# Fitting a nanobody to molybdopterin synthase

The surface this nanobody covered in the models combined parts of two helices with neighbouring strands and loops, and it mixed aromatic, aliphatic and charged side chains. It belonged to the catalytic subunit of a bacterial molybdopterin synthase. Every structure here was predicted, and every outcome was inferred from those predictions, with nothing measured.

Target sequence: MMIRITNEIIPIDAVLASTQDEGAGGHVHFIGTIRQEDAIEGIEYQTYLPLAQKQMESVAKEAKKKWSLKKVSVVHRVGWVPVGDAAVVIAVSGVHRKEAFAACEFMINRIKEIVPIWKEGGVKCCHHH

Starting nanobody (VHH): QVQLVESGGGLVQAGGSLRLSCAASGYSLKNYLWGWYRQAPGKERELVAGILGAVGSTYYADSVKGRFTISRDNAKNTVYLQMNSLKPEDTAVYYCAAKRLYSSGWSYWGQGTQVTVSS

Here is the predicted structure of the unmutated complex.
Amino acid sequence: MMIRITNEIIPIDAVLASTQDEGAGGHVHFIGTIRQEDAIEGIEYQTYLPLAQKQMESVAKEAKKKWSLKKVSVVHRVGWVPVGDAAVVIAVSGVHRKEAFAACEFMINRIKEIVPIWKEGGVKCCHHH
Amino acid sequence: QVQLVESGGGLVQAGGSLRLSCAASGYSLKNYLWGWYRQAPGKERELVAGILGAVGSTYYADSVKGRFTISRDNAKNTVYLQMNSLKPEDTAVYYCAAKRLYSSGWSYWGQGTQVTVSS
């Protein structure tokens, strides 16, 4: 079970592998990447690490319990994340596919509601008139 | 447009108490991380206490655990910091801030209020 907030490139293959389980027949993964929009080159994510870690652990624990999952992992990248790079990777393994799909969707939605990660650009403007 | 206004700072003797208030105008604080930050002369600004507007989960720096309590009143768009058992090392300018989660919108900061703890 890997629950991490990191400044480094997310090791996607390692996150996916961390939920392998002989009793799991359903694996669902979510990879949130930075999309090309207008003139942006990336997004600067900031966080308050102690609370964000606590909240991410809470989300993972709730999902695992609610759907009786085998394993759950989530890694969120913070700092500068270029366009095309992953900002978040979720891996979920369950006995069957139905609970794995439901749990993965729950996790990304809940993370966006209660994990204190935000974009830097809201603090200062790059251009002034 | 959101404006944050701190109040409640002042001079207090060691062992005393103060209650800081941060009132927000113009917008609901749901989906925000509220924080009280402090900056002592020559030091970096640090998060002292935080509260999540939607769920009410709190965080405290180790240096203030058990002495400070953050709370919110969503109806008044106000966050409070109750500071008890104050020490001279708590002396700083205290800032209220509100940071919206997963948004490219503005983070909002107050102007700051001075807290001075004399021995």

Numbering runs sequentially along each chain and follows no antibody scheme. A script chose the replacements and applied each set to the running best. Initially that was the starting nanobody, which could not be placed on the target with confidence.

## The CDR2 and CDR3 loops

The first design combined V55M in CDR2 with Y102I in CDR3, and its predicted hold on the target was looser than that of the start. Neither version had a reliable placement, so there were no contacts to explain why a longer side chain at 55 and the loss of a ring at 102 fared this way.

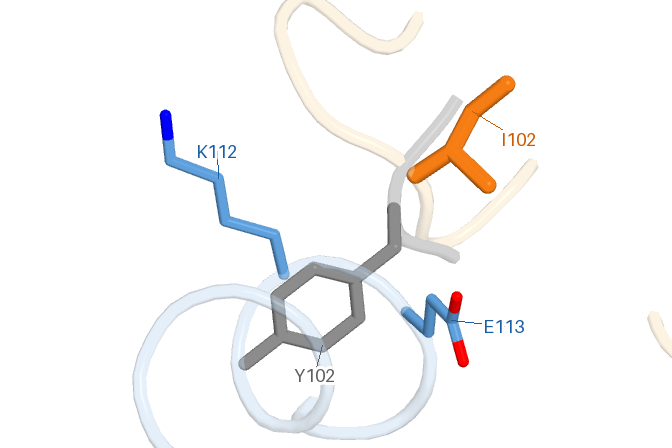
Y102I near target Lys112 and Glu113, with the old binder laid onto the new pose, the old side chain in gray, the new one in orange and target residues in blue. In every panel, a dashed line is a polar contact in that particular model; the text goes by what most predictions agree on, which may be fewer bonds.

Incorporating Y59F in CDR2 and S103V in CDR3 was predicted to reduce affinity. Each replacement removed a hydroxyl and left a more hydrophobic side chain. The binder's position stayed uncertain, so the loss could not be traced to any particular hydrogen bond.

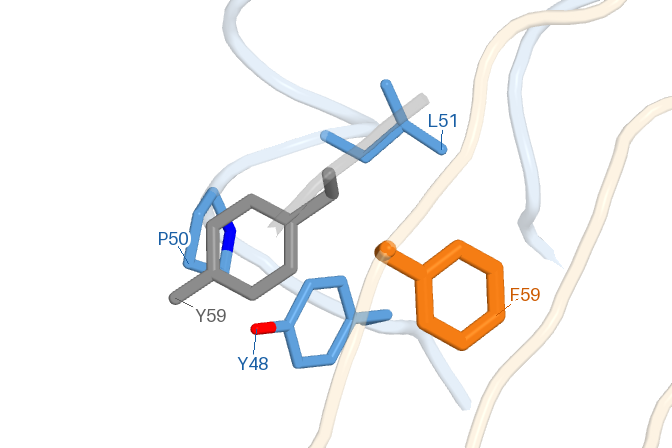
Y59F beside target Tyr48, Pro50 and Leu51.

Carrying L52F in CDR2 and L101I in CDR3, the nanobody was modelled as a weaker binder than the running best. One leucine became aromatic, and the other had its branch moved closer to the backbone. Without a trustworthy pose, the cause remained open.

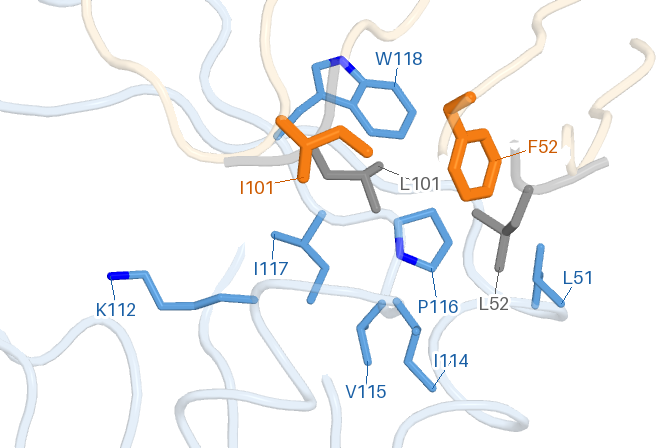
L101I and L52F among target Leu51, Lys112, Ile114, Pro116 and Trp118.

With Y102T and S104F, both in CDR3, the computed hold was looser. This pair took an aromatic ring from 102 and introduced one two residues along. Again no dependable contacts emerged, and the start remained the running best.

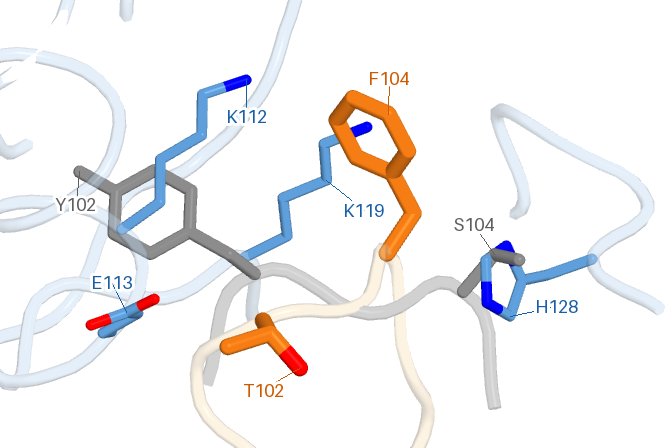
Y102T and S104F near target Lys112, Glu113, Lys119 and His128, with the old binder laid onto the new pose.

Introducing L52Y and Y59G into CDR2 was expected to lower affinity. Tyrosine added bulk at 52, while glycine removed the side chain at 59 and allowed more backbone freedom. The complex was too uncertain to show whether either effect mattered.

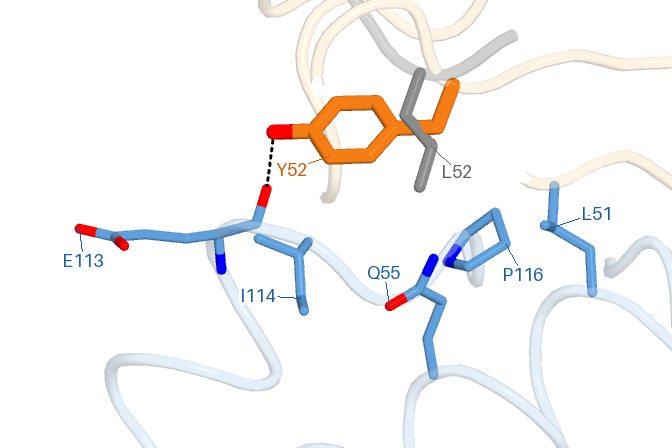
L52Y with target Leu51, Gln55, Glu113, Ile114 and Pro116.

Carrying A54L in CDR2 and Y102F in CDR3, the nanobody was predicted to be a far stronger binder than the running best. It now settled into a credible pose, with binder Leu54 resting against target Glu113. Binder Phe102 sat among target His76, Ile111, Lys112, Val115 and Ile117, and its backbone hydrogen-bonded to the backbone of Ile117.

That largely nonpolar setting plausibly suited phenylalanine, which offers tyrosine's ring without a hydroxyl that needs a partner when buried. Leucine could also reach further than alanine along the glutamate's methylene groups. Because the replacements arrived together, neither could take sole credit. Both were carried forward.

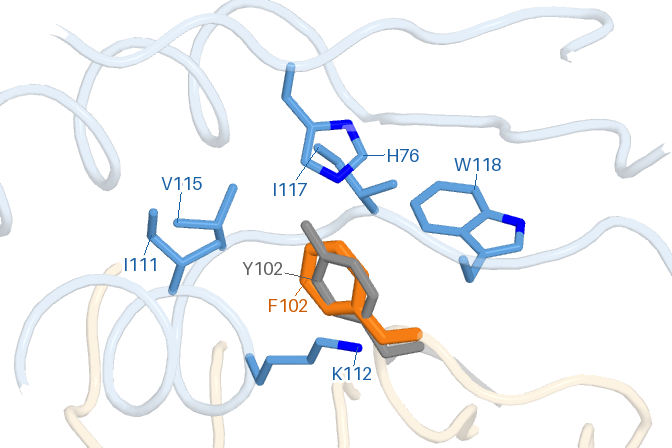
Y102F among target His76, Ile111, Lys112, Val115, Ile117 and Trp118.

## CDR3 and the strand around target Trp118

The next design paired K99V with F102I, and its predicted hold was far looser. Binder Lys99 had lain against target Trp118, and Phe102 had occupied the pocket between target His76 and Ile117. Afterwards the nanobody had no reliable placement at all. Valine may have lacked lysine's reach, and isoleucine may have filled the space of a flat ring poorly, but the two effects could not be separated.

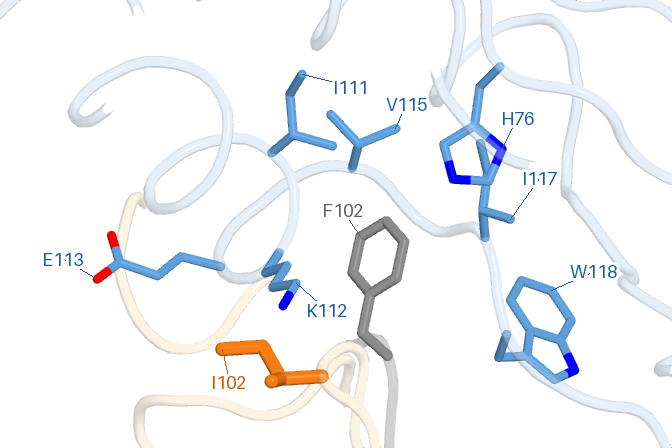
F102I with target His76, Ile111, Lys112, Val115 and Ile117.

Incorporating K99H and S103D was predicted to boost affinity. The pose shifted, and binder His99 lay against target Trp118 as the lysine had. Binder Ser103 had only grazed target Trp118 and Lys119, whereas Asp103 grazed Lys112 and Lys119.

Histidine offered a ring to set against the tryptophan, and aspartate placed a negative charge near two lysines. Either could have helped, as could the shift itself. This design became the running best.

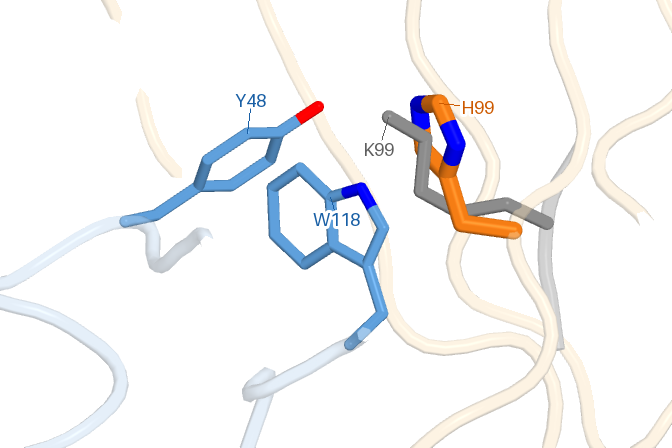
K99H beside target Tyr48 and Trp118.

## CDR1 and target Tyr48

With N31K and W34M in CDR1, the nanobody was computed to be a stronger binder than the running best. Position 31 had no consistent target contact before or after. Binder Trp34 had brushed target Tyr48, and Met34 made no lasting contact.

The other differences appeared in CDR3. Binder Leu101 exchanged its contact with target Pro116 for one with Glu113, and Phe102 gained a backbone hydrogen bond to the backbone of target Lys119. An indirect adjustment of the loops was possible, since the replaced residues' own contacts did not explain the gain. Both replacements were kept.

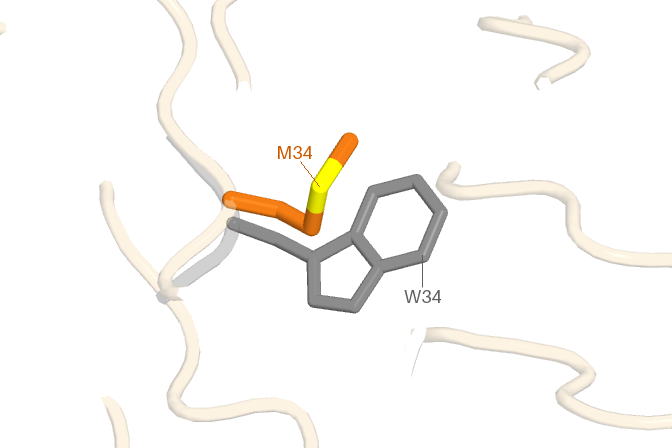
W34M, with no target residue close enough to be drawn.

The replacements K30D and L33F gave a looser modelled hold. Binder Lys30 had made no steady contact, and Asp30 just reached target Glu113, bringing like charges together. Binder Leu33 had packed against target Tyr48, Pro116 and Trp118; Phe33 kept the latter two but met Leu51 in place of Tyr48.

Elsewhere, the hydrogen bonds from binder Tyr37 to target Tyr48 and from binder Phe102 to target Lys119 disappeared, and binder Leu101 moved from Glu113 back to Pro116. The larger ring may have nudged the interface out of register, although charge repulsion could also have contributed. The pair was dropped.

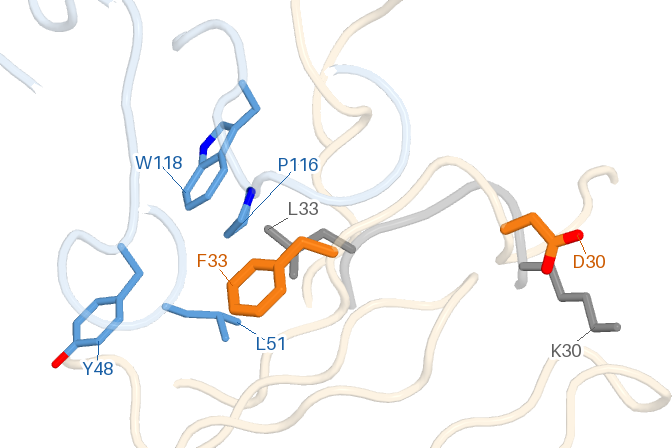
L33F and K30D with target Tyr48, Leu51, Pro116 and Trp118.

## CDR2 on the helices and the flanks of CDR3

Adding S57V and R100L was predicted to reduce affinity sharply. Binder Ser57 had skimmed target Leu51 and Gln55, and Val57 packed against Leu51. Binder Arg100 had lightly touched target Trp118, while Leu100 did the same with Trp118 and Lys119.

These modest differences did not account for so large a loss. Serine or arginine may have supported loop shape or solvation, and a new hydrophobic contact was evidently no guarantee of a better prediction.

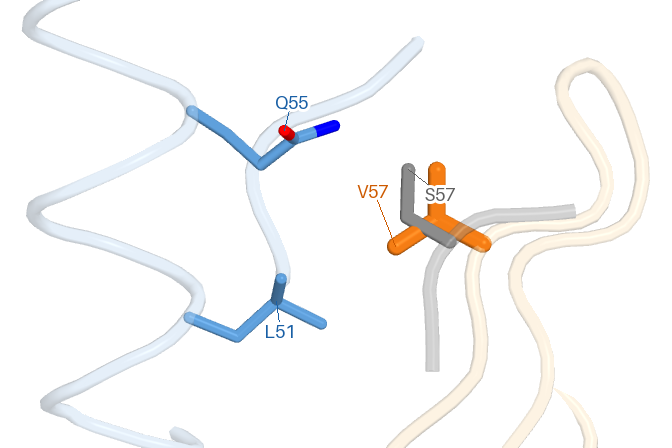
S57V beside target Leu51 and Gln55.

Carrying R100M and D103L, the nanobody was expected to be a far weaker binder than the running best. Met100, like the arginine, had only a glancing contact with target Trp118. Asp103 had by now been at the fringe of target Tyr45 and Lys119, and Leu103 settled against Tyr45.

Binder Trp106 gained contacts with target Val123 and Lys124, and binder Leu101 traded Glu113 for Pro116. However, binder Phe102 lost its packing against target Val115 and Ile117. One reading was that CDR3 gained peripheral contacts at the cost of seating its central ring.

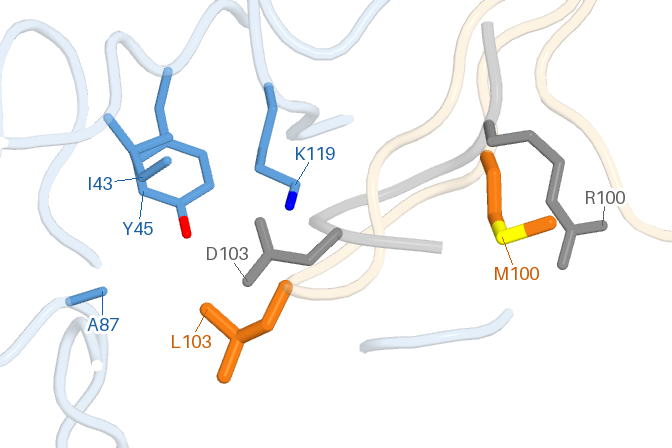
D103L and R100M with target Ile43, Tyr45, Ala87 and Lys119.

For L52V together with L101Y, the predicted hold was far looser. Binder Leu52 had spanned target Leu51, Gln55 and Ile114, linking both helices, whereas the shorter Val52 met Ile114 and Pro116. Binder Leu101 had rested on target Glu113 and Ile114. Tyr101 instead packed against His76, Ile111 and Lys112 and hydrogen-bonded to His76.

The tyrosine thus entered the pocket used by Phe102, and the two rings may have competed. The pose shifted, and binder Phe102 picked up target Ala87. Binder Leu33 lost its packing and Tyr37 its hydrogen bond with target Tyr48, while binder Tyr59 came away from target Pro50.

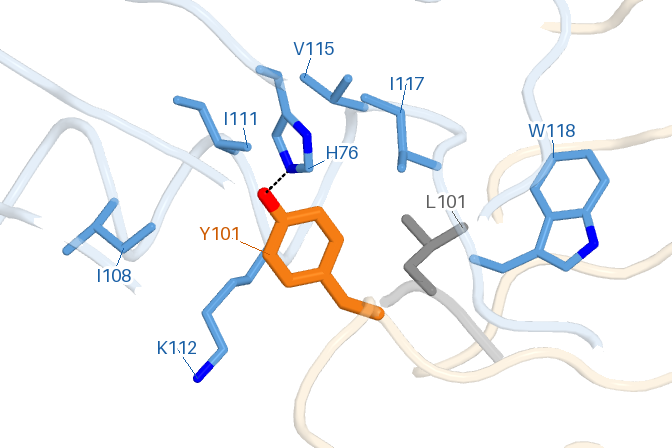
L101Y among target His76, Ile108, Ile111, Lys112, Val115 and Ile117.

Incorporating L52I and S107E was computed to cut affinity greatly. Ile52 kept target Leu51 and Ile114 but exchanged Gln55 for Pro116. Binder Ser107 had grazed target Trp118 and Lys119, and Glu107 grazed Gly121, Val123 and Lys124 instead.

Binder Phe102 lost its backbone bond to target Lys119, and binder Trp106 left target Gly121. This suggested that CDR3 lay less well along the strand, though either replacement could have been responsible. The running best stayed unchanged.

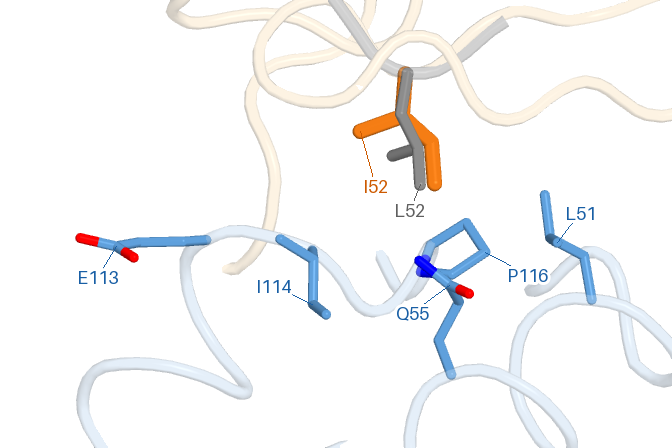
L52I with target Leu51, Gln55, Glu113, Ile114 and Pro116.

## The base of CDR1 and its CDR3 neighbours

With L33E and G35K, the nanobody was predicted to bind far more weakly than the running best. Binder Leu33 had nestled against target Tyr48, Pro116 and Trp118, with Gly35 just touching Tyr48. The new design could not be placed reliably. Setting charged groups against these rings probably cost hydration with little in return, and lysine also needed much more room than glycine.

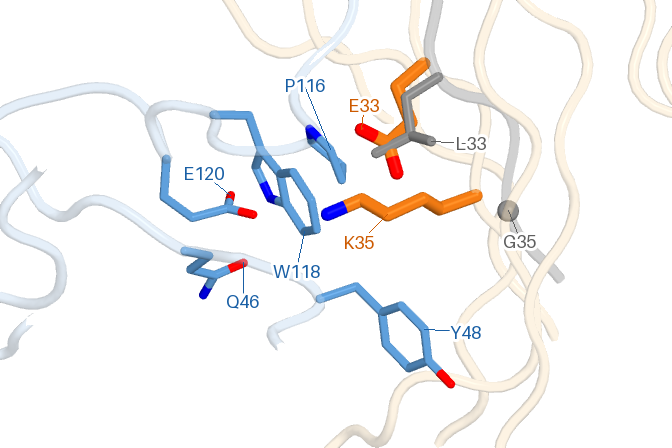
L33E and G35K near target Gln46, Tyr48, Pro116, Trp118 and Glu120.

The combination of G35V and D103M left the modelled hold far looser. Val35 touched target Tyr48 as lightly as glycine had. Met103 retained the aspartate's marginal contact with target Lys119, but not the one with Tyr45.

Binder Leu101 gained target Pro116, binder Trp106 moved from target Gly121 to Val123, and the backbone bond between binder Phe102 and target Lys119 was lost. Removing the negative charge near that lysine may have unsettled CDR3, as might added bulk at 35.

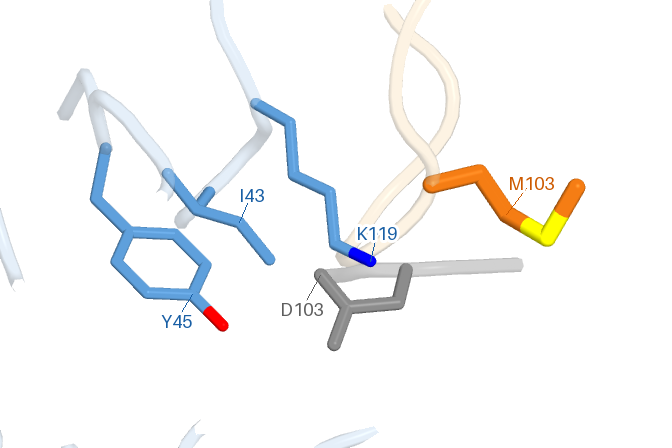
D103M beside target Ile43, Tyr45 and Lys119.

Introducing L101W and F102L was expected to reduce affinity steeply. Binder Leu101 had covered target Glu113 and Ile114, while Phe102 had filled its pocket and paired with the backbone of target Ile117 and Lys119. No convincing pose survived. Both new residues were hydrophobic, which suggested that size and shape mattered here as well as greasiness.

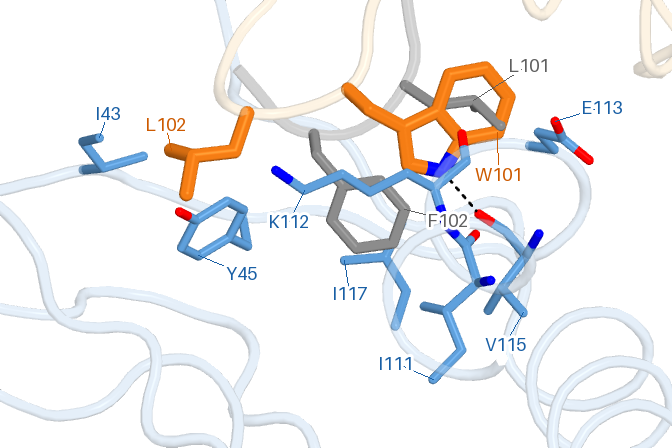
L101W and F102L with target Tyr45, Ile111, Lys112, Glu113, Val115 and Ile117.

Carrying G35E and S107N, the nanobody was modelled as a weaker binder than the running best. Gly35 had only skimmed target Tyr48, whereas Glu35 packed against Trp118. Asn107 replaced serine's faint contacts with hydrogen bonds to the backbone of target Lys119 and Gly121, and binder Ser57 gained packing against target Leu51.

Against those gains, binder Leu33 lost target Tyr48 and Pro116, and binder Tyr37 lost its hydrogen bond to Tyr48. The new interactions apparently did not repay the disruption of that patch, and the pair was not kept.

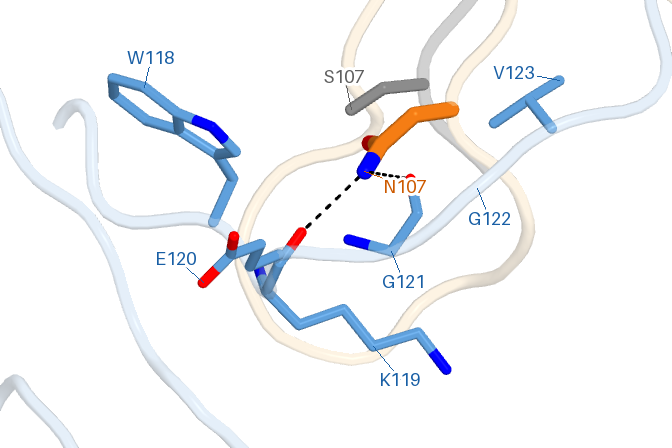
S107N along target Trp118, Lys119, Glu120, Gly121, Gly122 and Val123.

## The whole interface

The best design overall carried N31K, W34M, A54L, K99H, Y102F and S103D. It was predicted to bind far better than the start, although confidence in its interface was only moderate.

Final sequence: QVQLVESGGGLVQAGGSLRLSCAASGYSLKKYLMGWYRQAPGKERELVAGILGLVGSTYYADSVKGRFTISRDNAKNTVYLQMNSLKPEDTAVYYCAAHRLFDSGWSYWGQGTQVTVSS

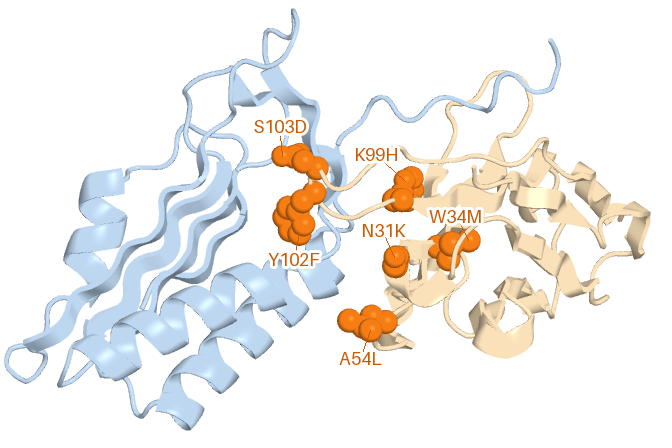
The whole final complex, with the target in pale blue, the binder in pale orange and the side chains that differ from the start as orange spheres.

The predictions favored a CDR3 that seated Phe102 among target His76, Ile111, Lys112, Val115 and Ile117 while pairing its backbone with Ile117 and Lys119. Around it, binder His99 packed against and hydrogen-bonded to target Trp118, Leu101 covered target Glu113 and Ile114, and Trp106 met target Gly121. Aliphatic side chains at binder positions 52, 54 and 55 lined the helices. Binder Leu33, Tyr59 and the framework residues Tyr37 and Leu47 surrounded target Tyr48, with Tyr37 supplying a hydrogen bond.

Since all replacements came in pairs, individual preferences remained inferences. Within that limit, the models favored phenylalanine at 102, leucine at 33, 52, 54 and 101, histidine at 99, aspartate at 103, arginine at 100 and glycine at 35. They disfavored designs with a non-aromatic residue at 102, an aromatic or beta-branched one at 52 or 101, a hydrophobic one at 100 or 103, or added charge or bulk at 33 and 35. They also went against designs that gained contacts at the rim while disturbing the Phe102 pocket, the backbone pairing or the cluster around target Tyr48.